Antibody Fv design against the phosphocarrier protein HPr

The target was the phosphocarrier protein HPr from Eubacteriales, possibly a single domain of it: MTVRLQDPEGLHVRNAARIFAAAGDLNAKIRLCLGEKTARADHILELMAMEARAGDFIEIQACGEDAEQAVKTIAQILQK

The starting antibody Fv paired a heavy chain (HC) with a light chain (LC): VH: QVQLQESGPGLVKPSETLSLTCTVSGYSITSGREWNWIRQPFGKGLEWMGYIDNGDEQTFNPSLKNRVTISRDTSKNQFSLKLSSVTAADTAVYYCARFVLSSDDHYWGQGTTVTVSS VL: DIQMTQSPSSLSASVGDRVTITCRASQDIFTVLNWYQQKPGKAPKLLIYYDDFLHSGVPSRFSGSGSGTDYTFTISSLQPEDIATYFCQQHSLDSRTFGGGTKLEIK

Numbering runs sequentially along each chain. Binder residues carry an HC or LC label, and unlabelled residues belong to the target.

The site was largely helical. One stretch supplied V13, R14, A17, R18, A21, A22, G24 and D25, another supplied Q69, K72, T73, Q76 and I77, and loops added L26, N27, E65, D66 and K80. At the start, the HC lay against the acidic side around D25 and D66, while the LC covered the basic and hydrophobic side around R18, I77 and K80.

Every structure and binding effect described here was predicted by computation, and none was measured. Each step modified the incumbent, meaning the best design so far, and was judged against it.

Step 1. HC S31N in CDR-H1 was paired with LC T31D in CDR-L1. The serine had made a backbone hydrogen bond to N27, and the threonine had rested against R14 and hydrogen-bonded to R18. Predicted affinity was much lower, so the starting design remained the incumbent. LC D31 formed salt bridges with R14 and R18, but HC N31 lay against E65 without the bond to N27, and HC T30 lost its own bond to N27. The new charge pairs may have been poor compensation, since exposed charges give up favorable hydration when they pair. Neither substitution could be blamed individually.

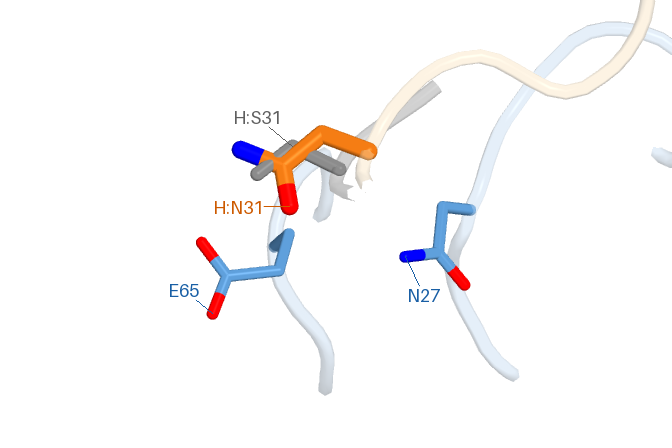
HC S31N is shown with target N27 and E65, with the old side chain in gray, the new one in orange and target residues in blue. Here and below, any dashes link polar atoms that lie close in one sampled model; the discussion ignores those that don't recur across predictions.

Step 2. HC S31A removed the hydroxyl of the serine that bonded to N27 through its backbone, and HC D104N neutralized a CDR-H3 salt bridge with K72. The variant performed about like the incumbent in silico and was not kept. HC A31 retained the backbone bond, while HC N104 had no stable partner. HC T30 and HC N54 released N27, but HC V100 met D25 and HC S102 bonded to Q69. The K72 salt bridge therefore appeared replaceable.

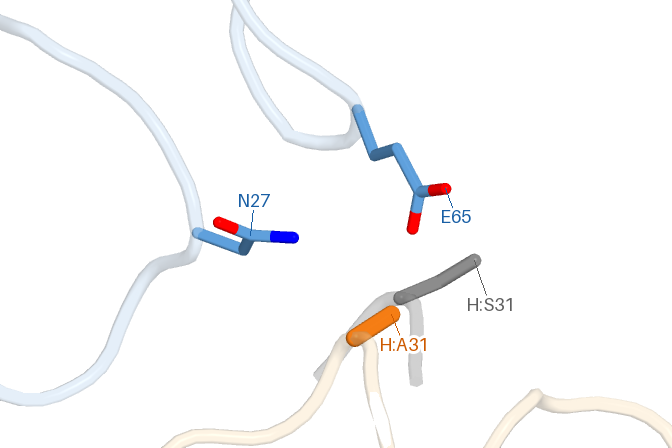
HC S31A is shown with target N27 and E65.

Step 3. HC D105N and LC R96I each removed a charge from a CDR3 loop, at residues that had only grazed Q69 and D25, respectively. The pair was predicted to destabilize the complex severely and was discarded. No reliable binding arrangement emerged, and such faint original contacts did not explain the loss. These charges may have supported the loops, or the arginine may have offset the negative charge of D25.

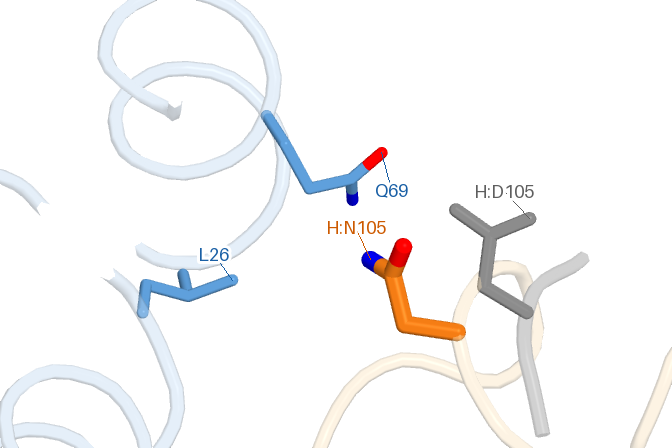
HC D105N is shown laid onto the incumbent's pose, with target L26 and Q69.

Step 4. HC E34R reversed a negative charge that had sat close to the likewise negative D25, and HC S102G trimmed a serine that had brushed Q69 and T73. Predicted affinity was higher, and this design became the incumbent. HC R34 formed a salt bridge with D25, lay against G24 and bonded to its backbone. In CDR-H3, the backbone of HC G102 and the side chain of HC S103 bonded to Q69, and the HC L101 backbone bonded to T73. HC D104 let go of K72, and LC H91 lost its hold on D25. Turning repulsion into attraction was a plausible source of the gain, although glycine's flexibility may also have helped the loop settle.

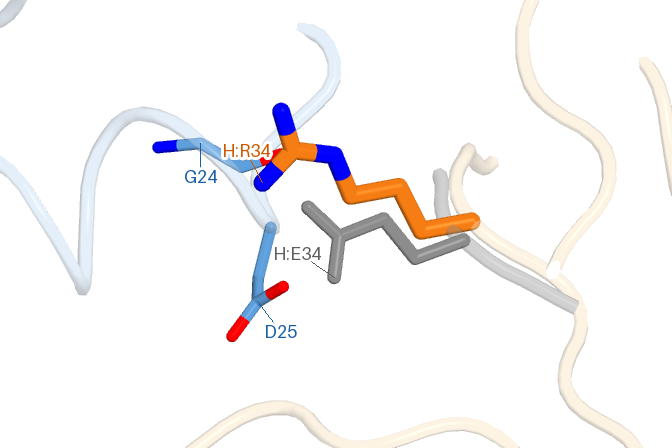
HC E34R is shown with target G24 and D25.

Step 5. HC F99P replaced a residue in marginal contact with D25, and LC F53M replaced a CDR-L2 ring that had leaned on R18, Q76, I77 and K80. Predicted affinity was essentially unchanged, and the incumbent stayed. HC P99 had no lasting target contact, while LC M53 covered Q76, I77 and K80 but not R18. A long hydrophobic side chain apparently could stand in for the ring.

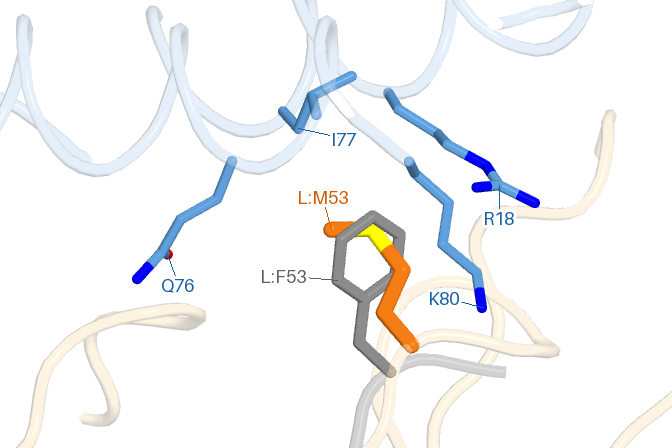
LC F53M is shown with target R18, Q76, I77 and K80.

Step 6. HC G32P altered a glycine lying just within reach of N27 and D66. LC D52E lengthened an aspartate that had formed salt bridges with R18 and K80 and a backbone hydrogen bond to K80. This variant underperformed in silico and was dropped. LC E52 preserved the salt bridges but not the backbone bond. HC P32 settled against N27, while neighboring HC R33 lost its bond to G24 and its contact with D25. Proline may have constrained CDR-H1 unfavorably, or glutamate may have been too long for its position.

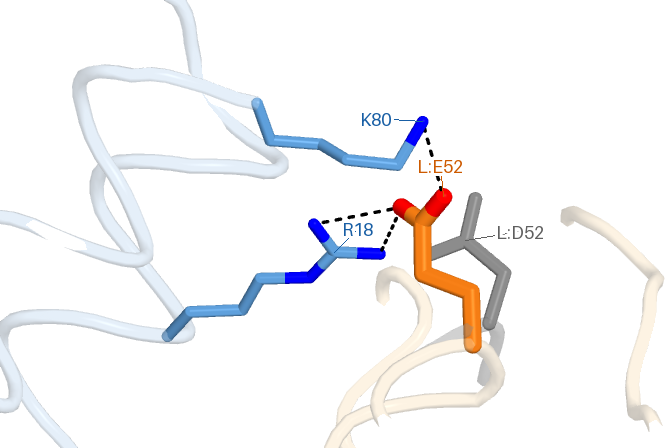
LC D52E is shown with target R18 and K80.

Step 7. HC R33Y, HC L101V and LC F53W were tried together. The arginine had stretched across G24, D25, L26 and N27 and bonded to the G24 backbone, the leucine had made a backbone bond to T73, and the phenylalanine had lain on R18, Q76, I77 and K80. The combination was predicted to leave the stability of the complex about the same and was not adopted. HC Y33 covered the same stretch without the hydrogen bond, HC V101 only skimmed Q69 and T73, and LC W53 kept Q76, I77 and K80. Surface coverage seemed to matter more than charge at HC position 33.

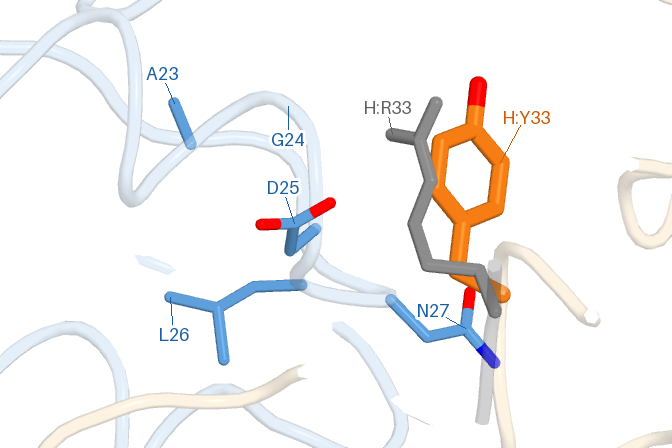
HC R33Y is shown with target A23, G24, D25, L26 and N27.

Step 8. HC R33K and HC L101Y revisited the arginine spanning G24 to N27 and the leucine bonded to T73, while LC T31S shortened the threonine touching R14 and R18. In silico the result was roughly a tie, which left the incumbent in place. HC K33 lay along D25, L26 and N27, HC Y101 made only glancing contacts, and LC S31 kept R14 but lost the bond to R18. None of the lost hydrogen bonds appeared essential in this setting.

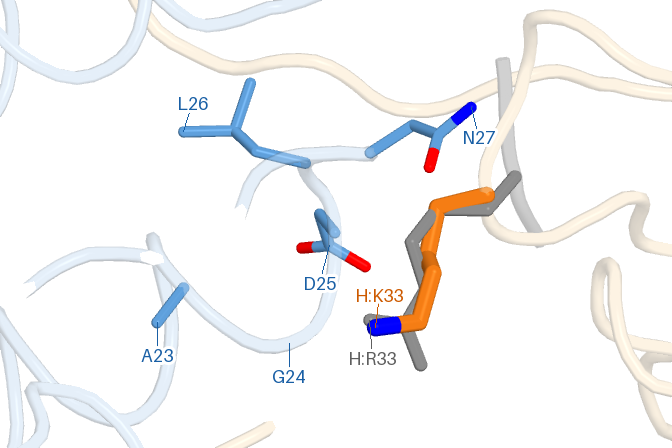
HC R33K is shown with target A23, G24, D25, L26 and N27.

Step 9. HC S31T added a methyl group to the serine that bonded to N27 and now also touched E65. HC S103N enlarged a serine that had rested on Q69 and hydrogen-bonded to it. Predicted affinity was lower, and both substitutions were set aside. HC T31 kept the serine's contacts, whereas HC N103 scarcely reached Q69, and HC R98 lost a bond to the D25 backbone. The larger asparagine may have fitted the loop poorly, although the threonine could not be ruled out.

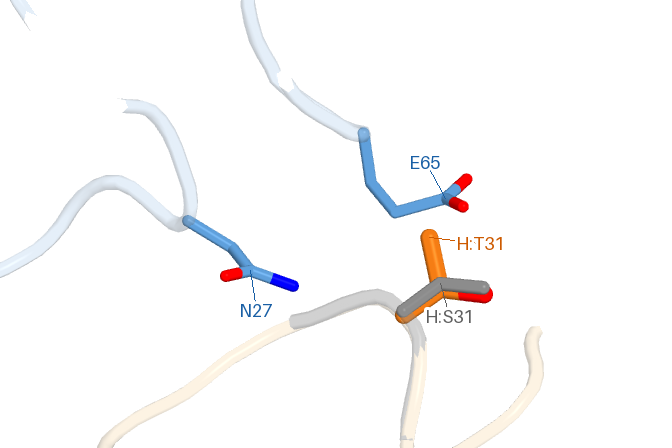
HC S31T is shown with target N27 and E65.

Step 10. LC T31S was combined with LC F53V, shrinking both the threonine against R14 and R18 and the ring against R18, Q76, I77 and K80. The design underperformed by a wide margin in silico and was rejected. LC S31 barely met its arginines, and LC V53 held only K80. The CDR-H3 backbone bonds to Q69 and T73 also disappeared. Because LC T31S had been tolerated in step 8, valine was the likelier cause, probably being too short to cover Q76 and I77 as methionine and tryptophan had.

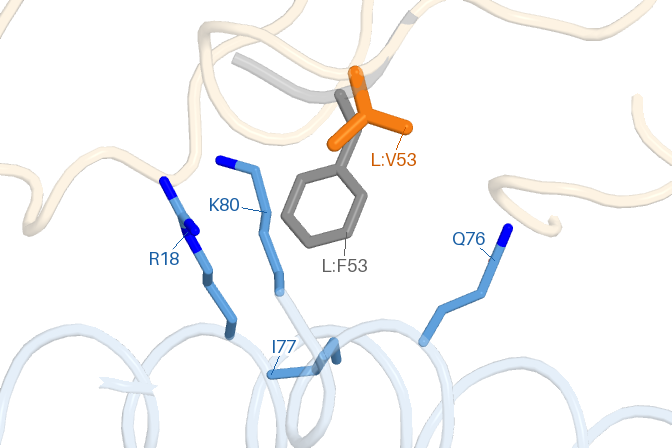
LC F53V is shown with target R18, Q76, I77 and K80.

Step 11. HC R34G removed the side chain that engaged G24 and D25. LC Y50E replaced a tyrosine that had nestled against R18 and I77 and hydrogen-bonded with the backbone of R18 and A22. Predicted affinity was far lower, and the incumbent stood. The variant could not be placed on the target with confidence. It had probably lost an anchor on each chain at once, and glutamate would be a poor cover for the hydrophobic I77.

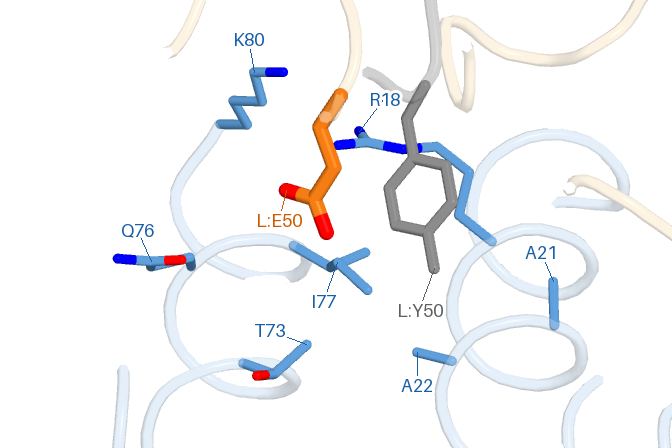
LC Y50E is shown with target R18, A21, A22, T73, Q76, I77 and K80.

Step 12. HC S31N and HC R33K, previously tried in separate steps, now jointly replaced the serine at N27 and E65 and the arginine spanning G24 to N27. Together they were predicted to stabilize the complex, giving a new incumbent. HC N31 kept the serine's contacts, HC K33 held D25, L26 and N27 but released G24, and HC R98 lost its bond to the D25 backbone. These contacts did not explain the gain. The result did cast suspicion on LC T31D in step 1, although the surrounding sequence had since changed.

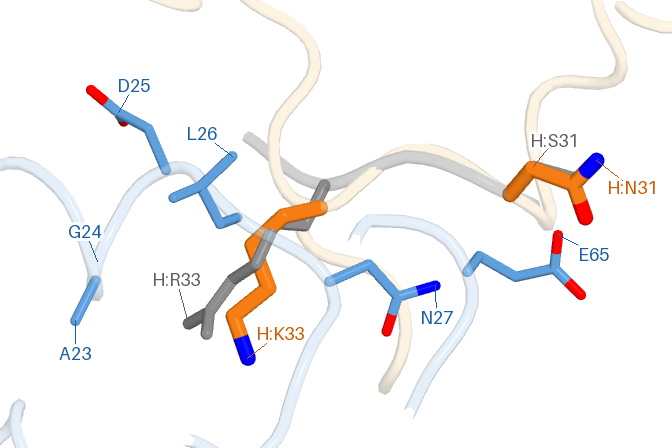
HC R33K and HC S31N are shown with target A23, G24, D25, L26, N27 and E65.

Step 13. HC S103G removed the serine bonded to Q69. It came with LC H91S and LC L93E in CDR-L3, where the histidine had by then only skirted A21 and D25 and the leucine had no persistent target contact. This design outperformed the incumbent in silico and replaced it. None of the new residues touched the target more than lightly, but HC V100 gained contact with D25 and LC Y50 with A22. Smaller side chains may have let their neighbors sit closer, though no single substitution could be credited. Losing the serine's bond to Q69 was evidently tolerable, so that loss alone was unlikely to explain step 9.

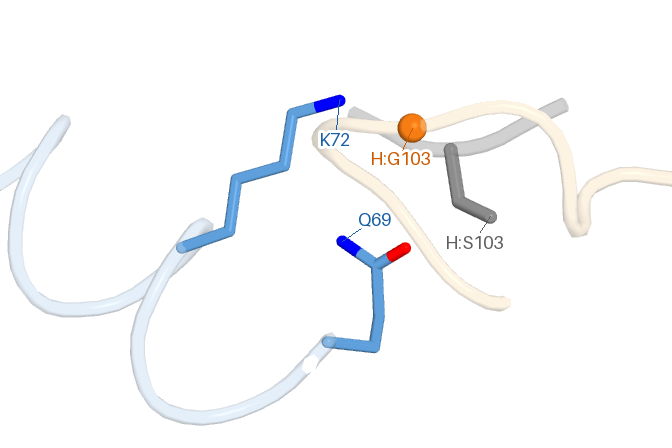
HC S103G is shown with target Q69 and K72.

Step 14. HC G32H enlarged a glycine that had grazed N27, and HC R34L replaced the arginine that bonded to G24 and paired with D25. The substitutions were predicted to destabilize the complex and were not retained. HC H32 made only faint contacts, and HC L34 rested on D25 with no charge to offer. HC K33 took over the bond to G24, but HC R98 lost its salt bridge with D66. The outcome fitted a preference for positive charge at HC position 34, although both attempts to replace HC G32 had also accompanied losses.

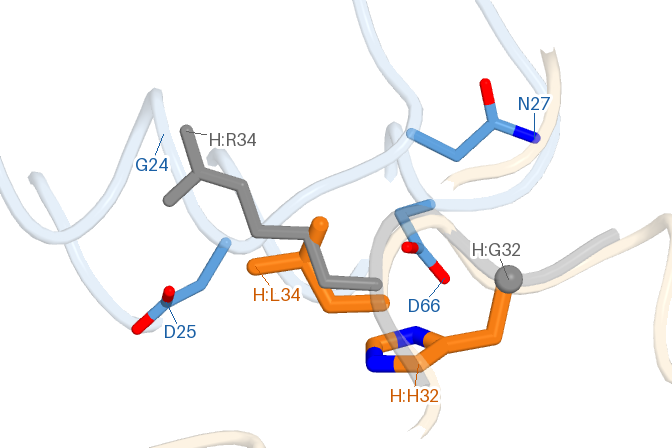
HC R34L and HC G32H are shown with target G24, D25, N27 and D66.

Step 15. HC D104S changed an aspartate now only brushing Q69, and LC R96Y changed an arginine that by this stage formed a salt bridge with D25. Predicted affinity was lower, so the incumbent was kept. HC S104 hydrogen-bonded to Q69 and LC Y96 to D25, while HC V100 slipped off D25. Since neutralizing HC D104 had been tolerated in step 2, the lost arginine was the likelier cause, in line with step 3.

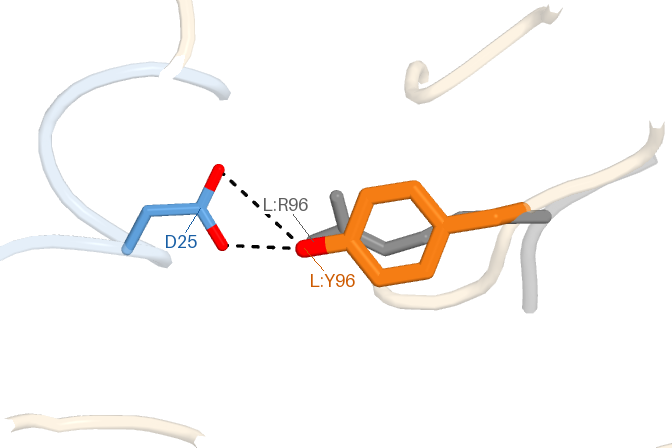
LC R96Y is shown with target D25.

The best design overall came from step 13. It carried HC S31N, HC R33K, HC E34R, HC S102G, HC S103G, LC H91S and LC L93E, had a confidently modelled interface, and far outperformed the starting design in silico.

Its sequence was: VH: QVQLQESGPGLVKPSETLSLTCTVSGYSITNGKRWNWIRQPFGKGLEWMGYIDNGDEQTFNPSLKNRVTISRDTSKNQFSLKLSSVTAADTAVYYCARFVLGGDDHYWGQGTTVTVSS VL: DIQMTQSPSSLSASVGDRVTITCRASQDIFTVLNWYQQKPGKAPKLLIYYDDFLHSGVPSRFSGSGSGTDYTFTISSLQPEDIATYFCQQSSEDSRTFGGGTKLEIK

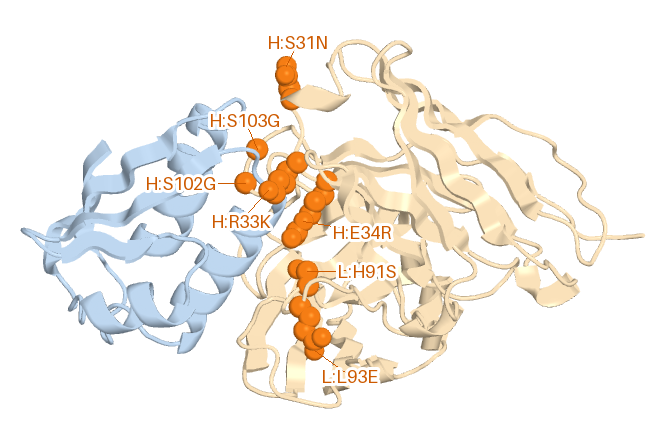
The whole final complex is shown with the target in pale blue, the binder in pale orange and the side chains that differ from the start as orange spheres.

On the acidic side of HPr, the predictions favored positive charge, with HC R34 and LC R96 at D25 and HC R98 at D66. HC position 33 accepted several long or broad side chains across D25 to N27, while HC N31 and HC N54 bonded to N27. The favored CDR-H3 had glycine at HC positions 102 and 103 and met Q69, T73 and Q76 largely through its backbone.

On the other side, the predictions favored aromatic LC Y50 over R18, A21, A22 and I77, a large hydrophobic residue at LC position 53 over Q76 and I77, and the short acid LC D52 between R18 and K80. LC F30 and LC V32, never varied, covered the surface around V13 and A17.

The predictions argued against an acid at HC position 34, removal of the arginines facing D25, and shrinking LC F53 to valine. More tentatively, they disfavored replacing HC G32 or LC Y50 and placing an acid at LC position 31, where extra salt bridges had been no guarantee of higher predicted affinity.